How can a small helical binder satisfy a surface that mixes charged side chains, exposed backbone and greasy patches? This site on shikimate kinase presents all three, and any polar group buried there needs a partner to replace the water it loses. Nothing here is measured in a lab: every structure and every outcome is a computed prediction.

The target sequence: MAEGTVHKGLILHKTIVFVGMMGAGKTAVGRTLAAQLGVMFRDSDHEIEEAANMTIAEIFARDGEPFFRRKESQVIERLLEGKPGVLSTGGGAFLSADNRQMISRMGVSVWLDADLDLLWERVRHKDTRPLLRTPDPKGTLRQLYEARVPVYAQADVAVPSAPGLSLDQMAKRVKAALLDNRPDVLEKVE

The starting binder, 63 residues long: MDEDDEEYLELLEMLSSLNYLLEEMKNTDPDSPEYKKYKEQYEKAYKQYKVLRAIVRIERARR

Predicted complex (target, then binder):
Amino acid sequence: MAEGTVHKGLILHKTIVFVGMMGAGKTAVGRTLAAQLGVMFRDSDHEIEEAANMTIAEIFARDGEPFFRRKESQVIERLLEGKPGVLSTGGGAFLSADNRQMISRMGVSVWLDADLDLLWERVRHKDTRPLLRTPDPKGTLRQLYEARVPVYAQADVAVPSAPGLSLDQMAKRVKAALLDNRPDVLEKVE
Amino acid sequence: MDEDDEEYLELLEMLSSLNYLLEEMKNTDPDSPEYKKYKEQYEKAYKQYKVLRAIVRIERARR
């Protein structure tokens, strides 16, 4: 079993896995939290590319979504078995019931809970996104949001986001939630 | 992560939602209000997926 390392009076015992919508800030908050805890940050989509030795585009073109989802589950499991760290996932990873159970058993799932308006404000400024070229971009985002929120709500921990919160403030909220509610995951030592 | 990959990641987001909704419908009584809700969500998401897929395919062909 991989052991956590004490950093600034804290020890992480299980990997923190961020779940949530595109635009929720999983990668940015995750990098910030990993730095504050002195642990590694990983992005599951990047790790899938490394494990497959293929870009996401190549994976999709060759074998489609089922292959991507199998590699995704395999990669997430491998990362959960390793040294505790912080992992950001693609928005669809948590839609798998098997992934939800695996993450809850071996790590902790943290939903960055941002409402639709906040997500839209973050997404609409990314002019390269294909979503923005659809006839009703906010409606497309709303459809994803409404289908997924009941699933993300099944995360082990939910941390609300709000306009104006810095990355440091969000990471602090995640730390506080884990220290208060999951001392088996994040423990204050002396 | 390559910006070109973001287009496929958005398609994967839509496909994942479609697959999830299909699984929920399969596990739900077809005569229930829950099934009707999932079916309506699926039909809307599928229309949006087709549009997004067409946009991504056209943009890729131009490159």

The binder's first helix supplies most of the contacts, while its second rests near target P130 and T140. Each mutant is made from, and compared with, the best design so far, called the incumbent.

Does E13W strengthen or weaken the complex? It is predicted to weaken it greatly. On the first helix, E13 forms a salt bridge with target R148 and hydrogen-bonds to the backbone of target G91 and G92. With tryptophan, the binder cannot be placed reliably, suggesting that a bulky neutral ring is a poor substitute for the carboxylate.

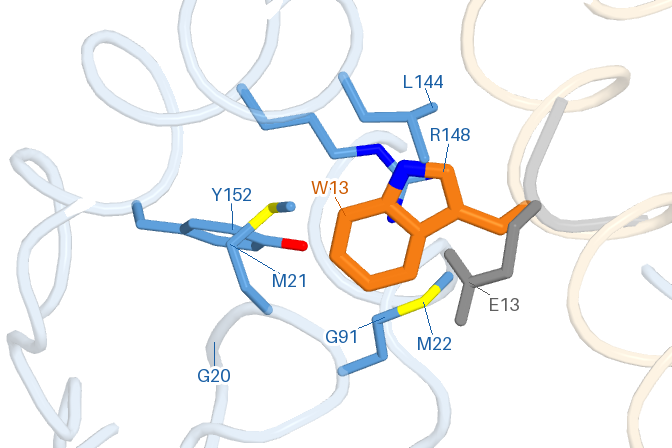
E13W is overlaid on the incumbent's pose near target M22, G91 and R148, with the old side chain gray, the new one orange and target residues blue. Here and below, any dashes link polar atoms that lie close in one sampled model; the text follows the consensus of the predictions, so the two can differ.

Would E10R+E13Q be worth keeping? No, predicted binding falls steeply, and the binder's position becomes uncertain. Binder E10 pairs with target R129, so arginine there would bring like charges together, while glutamine removes the charge facing target R148. Either could be responsible.

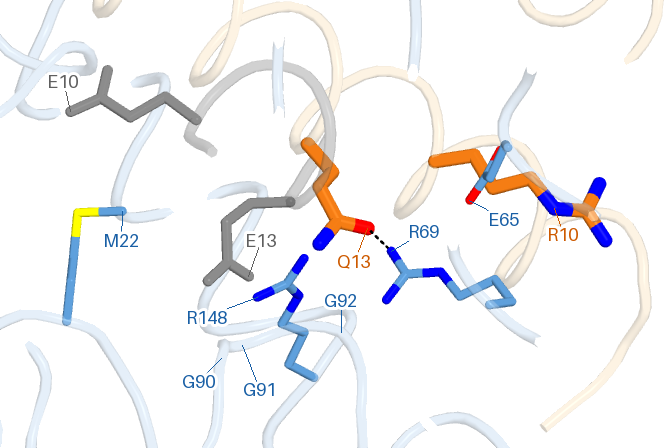
E10R+E13Q is shown with target R69, G91, G92 and R148.

If built, would L52F beat the incumbent? Probably not; it is expected to fall short. L52, on the second helix, leans against target P130. The mutant yields no dependable pose, so crowding by the larger ring is only a guess.

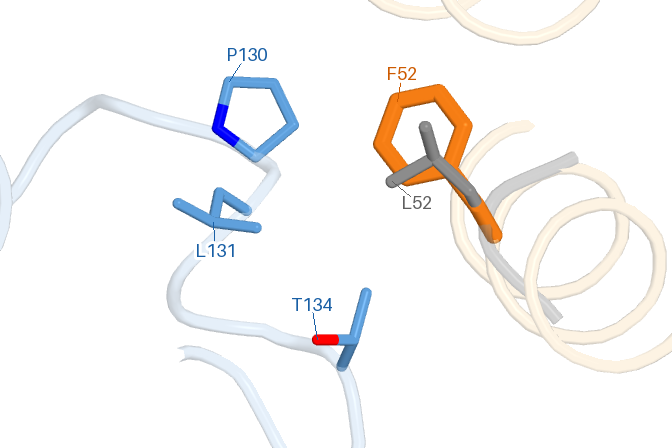
L52F appears beside target P130, L131 and T134.

Is S16T expected to raise affinity? No, it should stay about level. Threonine keeps serine's hydrogen bonds to target E65 and R69 and adds packing against target R69 and L95. Meanwhile, binder D5 and E13 lose hydrogen bonds to the target backbone, perhaps offsetting the gain. The starting design remains the incumbent.

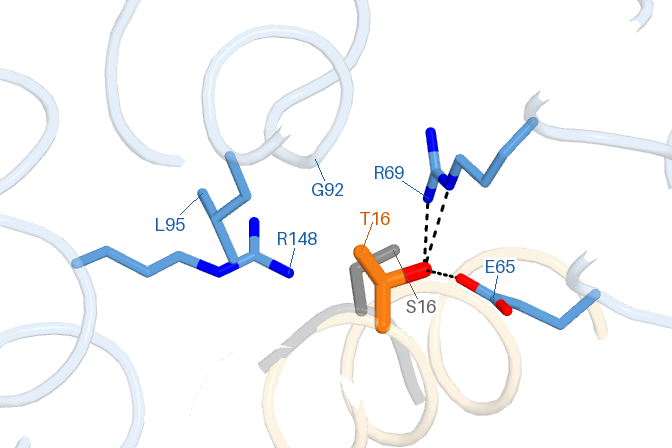
S16T is shown among target E65, R69 and L95.

What is the call on S17T: keep, cut or indifferent? Keep; predicted binding improves greatly. The hydroxyl still bonds to target R148, and the side chain now also touches target L144. The extra methyl probably adds nonpolar contact at no polar cost. This mutant becomes the incumbent.

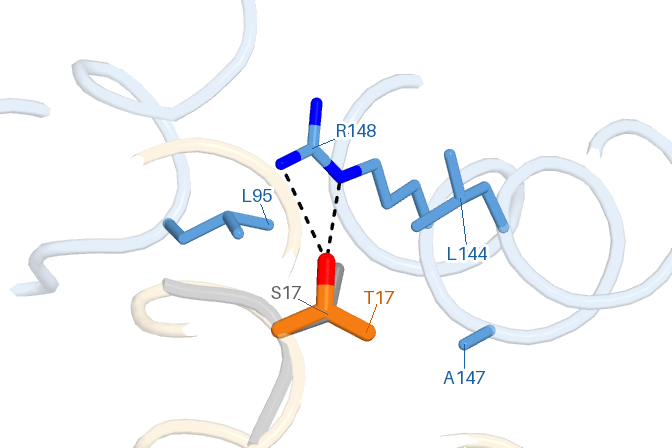
S17T sits beside target L144 and R148.

Does L12Y+E13F tighten or loosen the complex? It loosens it, by prediction. Tyrosine retains leucine's contacts with target F60, E65 and F68 and hydrogen-bonds to target E72. Phenylalanine reaches target M21, M22 and L144 but forfeits the salt bridge to target R148. The added contacts apparently do not repay the losses.

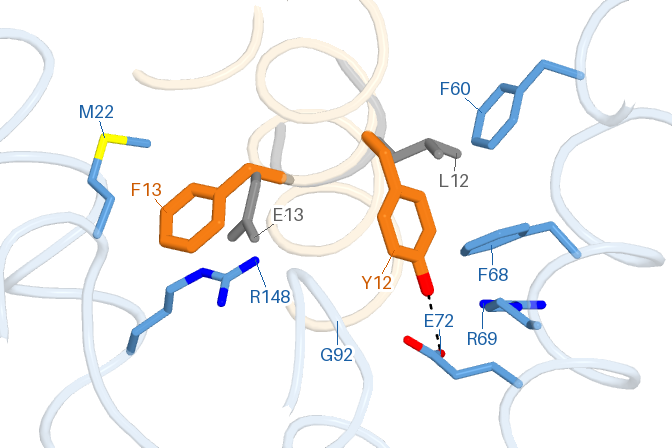
L12Y+E13F is shown with target M22, F60, E72 and R148.

Would E13F alone be worth adopting? No, computed binding declines sharply, and no convincing pose emerges. The missing carboxylate is again the likely cause. The drop is larger than with L12Y alongside, a hint that neighbouring substitutions influence each other.

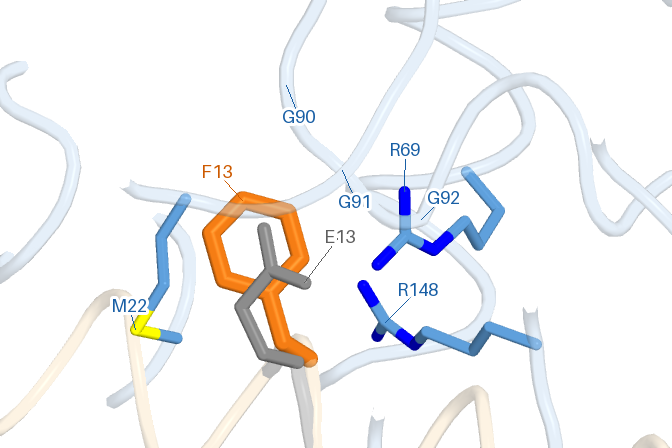
E13F is laid onto the incumbent's pose near target R69, G91 and R148.

Would an L12Y+M14V mutant outbind the incumbent? Probably not; its modelled binding is weaker. Here tyrosine lies against target I56, A57 and F60, giving up leucine's contacts with target E65, F68 and R69. Valine, like methionine, touches target L144. The shift at position 12 is suspect, though this pair cannot assign blame.

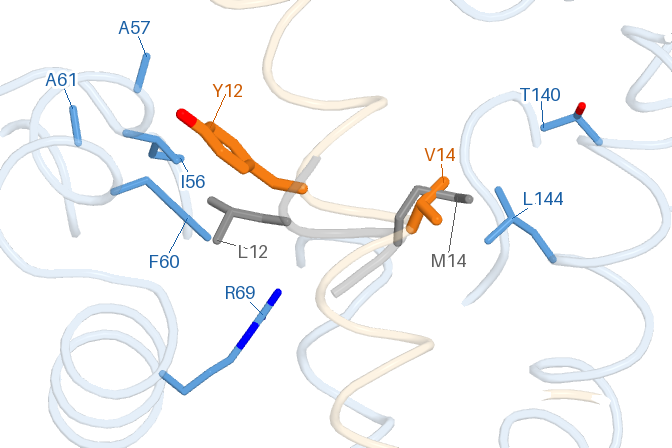
L12Y+M14V appears with target I56, F60 and L144.

Should D5E+Y20L increase affinity? No, a large decrease is expected, with no trustworthy pose. Binder D5 hydrogen-bonds to the backbone of target I56 and A57, and binder Y20 covers target L95 and V151. A longer acid might misplace those bonds, or leucine might cover the patch less well.

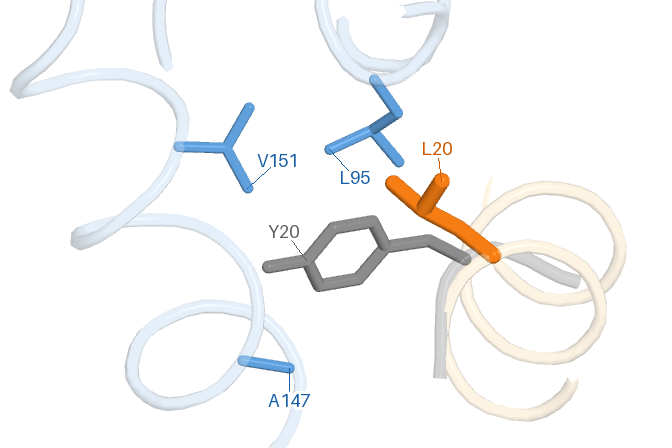
Y20L is overlaid on the incumbent's pose by target L95, A147 and V151.

Is E3Y+L11A one to keep, cut or shrug at? Cut; predicted binding is far worse. E3 has no steady target partner in the incumbent, whereas L11 rests on target F60. Trimming that leucine plausibly costs hydrophobic contact, but the mutant's placement is too uncertain to confirm this or clear the tyrosine.

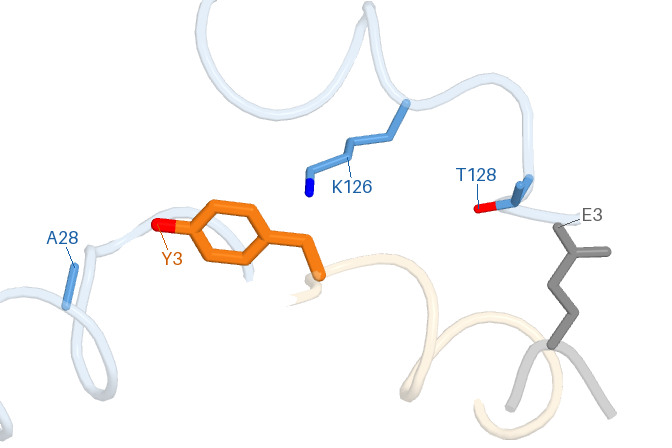
E3Y is laid onto the incumbent's pose near target A28, K126 and T128.

Does L12Y by itself strengthen or weaken the complex? The prediction is that it weakens it. Tyrosine again trades target E65 and F68 for I56 and A57, and the backbone hydrogen bond to target R69 disappears. Leucine seems to fit this spot better than the larger, more polar ring.

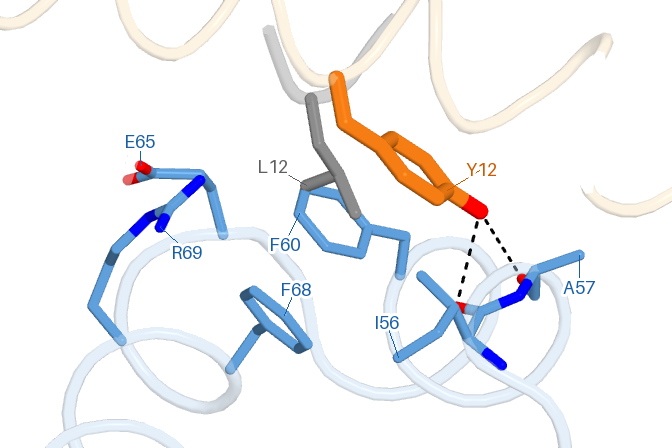
L12Y is shown among target I56, A57, F60, E65 and F68.

If adopted, would E3Q+Y20L earn its place? No, modelled binding drops heavily, leaving no reliable pose. Both mutants carrying Y20L fare badly, which points to the ring's contact with target L95 and V151, especially as binder E3 has no firm contact to lose. Still, neither mutant isolates Y20L.

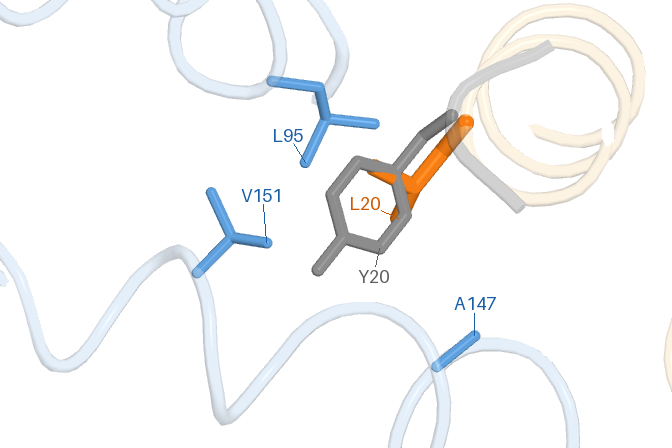
Y20L appears beside target L95, A147 and V151.

Could L12V beat the incumbent? Probably not; it is predicted to trail. Valine still touches target F60 but loses leucine's contacts with target E65, F68 and R69. Since larger and smaller replacements both do worse, leucine's particular reach and shape appear to matter.

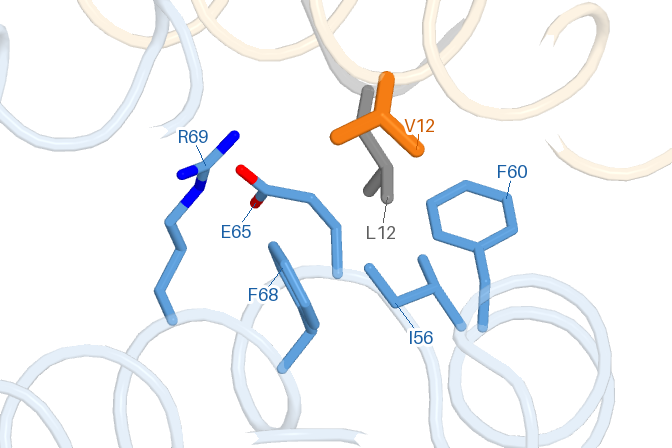
L12V is shown with target F60, E65, F68 and R69.

Is M14L expected to increase affinity? No, a large decrease is expected. Leucine keeps methionine's contact with target L144 and adds target T140, while binder E10 slips off target P130. These modest changes do not explain so large a loss.

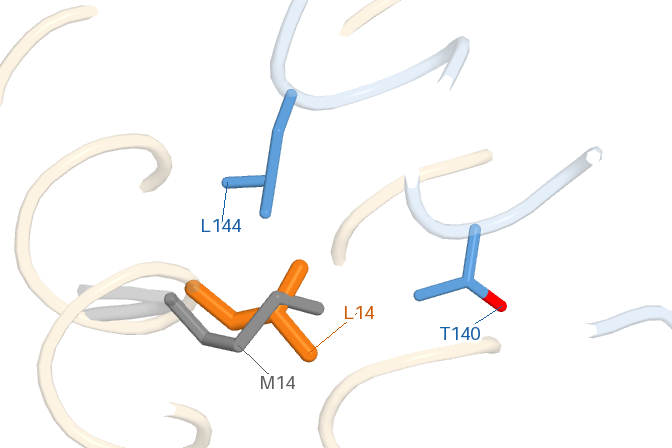
M14L sits next to target T140 and L144.

Keep, cut or indifferent for D4L+I55Q? Cut; computed binding is much poorer, and the pose is unresolved. Binder D4 only grazes target A57, while binder I55 nestles against target R133 and T134. Glutamine may spoil that packing, though an exposed leucine at position 4 could also hurt.

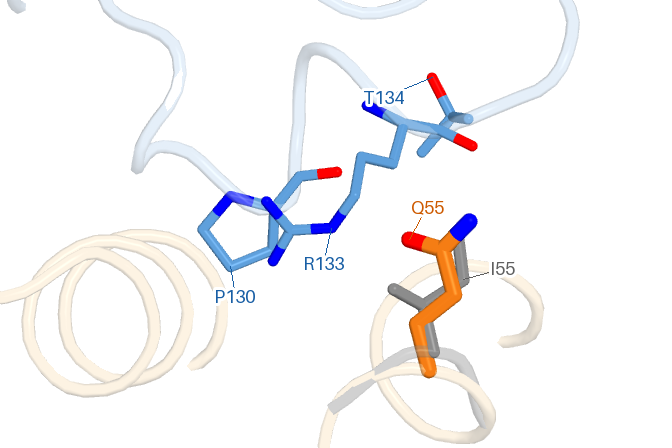
I55Q is overlaid on the incumbent's pose near target P130, R133 and T134.

Does Y8M+K44R make the complex stronger or weaker? Stronger, by prediction, and it becomes the incumbent. Flexible methionine keeps tyrosine's contacts with target A57 and F60 and also reaches target A61. Arginine, like lysine, lies against target Q143. Elsewhere, binder E7 and E13 gain salt bridges to target R133 and R69, respectively. Better packing and charge pairing may both help, but neither substitution can be credited alone.

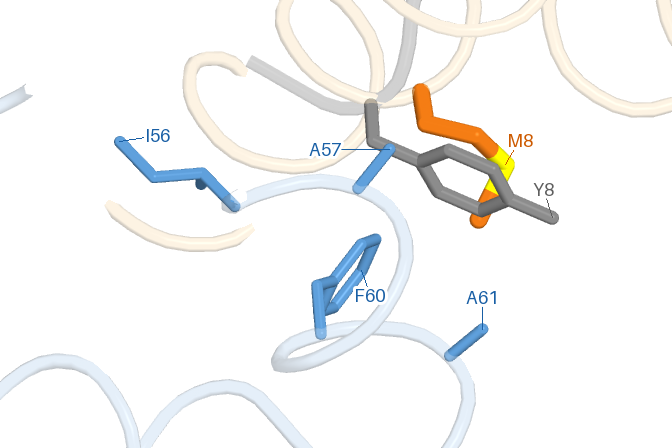
Y8M is shown against target A57, F60 and A61.

Would E7Q+E13F be worth keeping? No, predicted binding falls a long way. Glutamine stays on target P130 but loses the salt bridge to target R133. Phenylalanine exchanges the bridges to target R69 and R148 for packing against target M21, M22 and L144. Nonpolar contact again seems poor payment for leaving arginines unpaired.

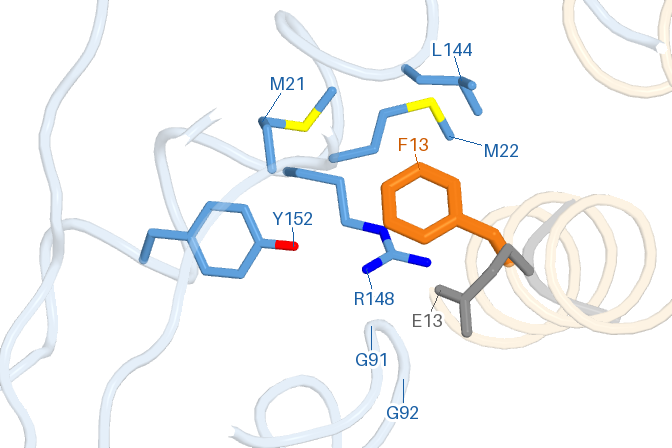
E13F appears among target M21, M22, L144 and R148.

Assuming S16T+Q48T were built, would it beat the incumbent? Most likely, yes; predicted binding improves, and both substitutions are kept. T16 again preserves serine's hydrogen bonds while packing against target R69 and L95. On the second helix, T48 retains glutamine's contact with target T140 and turns packing against target Q143 into a hydrogen bond. The earlier neutral result for S16T hints that Q48T contributes, but the background has changed since then.

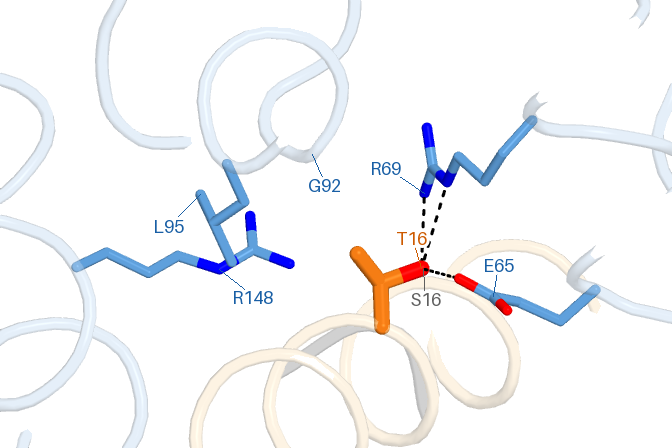
S16T is shown with target E65, R69 and L95.

The best design overall is Y8M+S16T+S17T+K44R+Q48T, predicted to bind far better than the start.

Its sequence: MDEDDEEMLELLEMLTTLNYLLEEMKNTDPDSPEYKKYKEQYERAYKTYKVLRAIVRIERARR

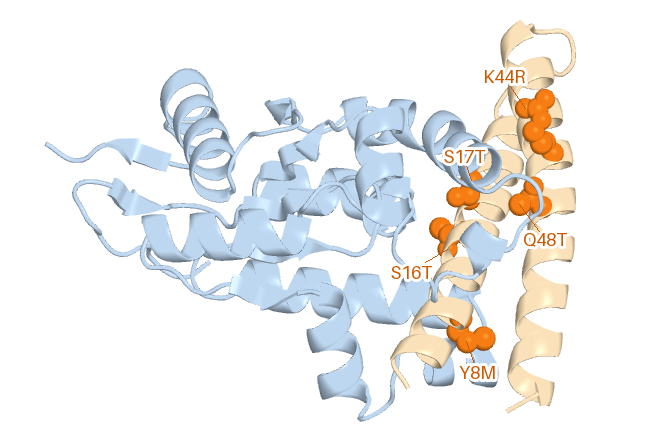
The final complex shows the target in pale blue and the binder in pale orange, with side chains that differ from the start as orange spheres.

What, then, does this target want from a binder? The predictions favor a helix that meets the target's arginines with acids, above all glutamate at position 13, facing target R69, R148 and the glycine backbone, and probably glutamate at 10, facing target R129. Nearby, they favor small side chains that both hydrogen-bond and pack: clearly threonine at 17, and threonines at 16 and 48 as a pair.

Around this polar center, the predictions favor closely fitted nonpolar side chains: leucine at 12 against target F60 and F68, methionine at 14 by target L144, and leucine at 52 on target P130. Support for binder M8, Y20 and I55 comes only from paired substitutions. The changes to avoid are aromatic rings at 12, 13 or 52, valine at 12, leucine at 14, and the loss of an acid that pairs with a target arginine.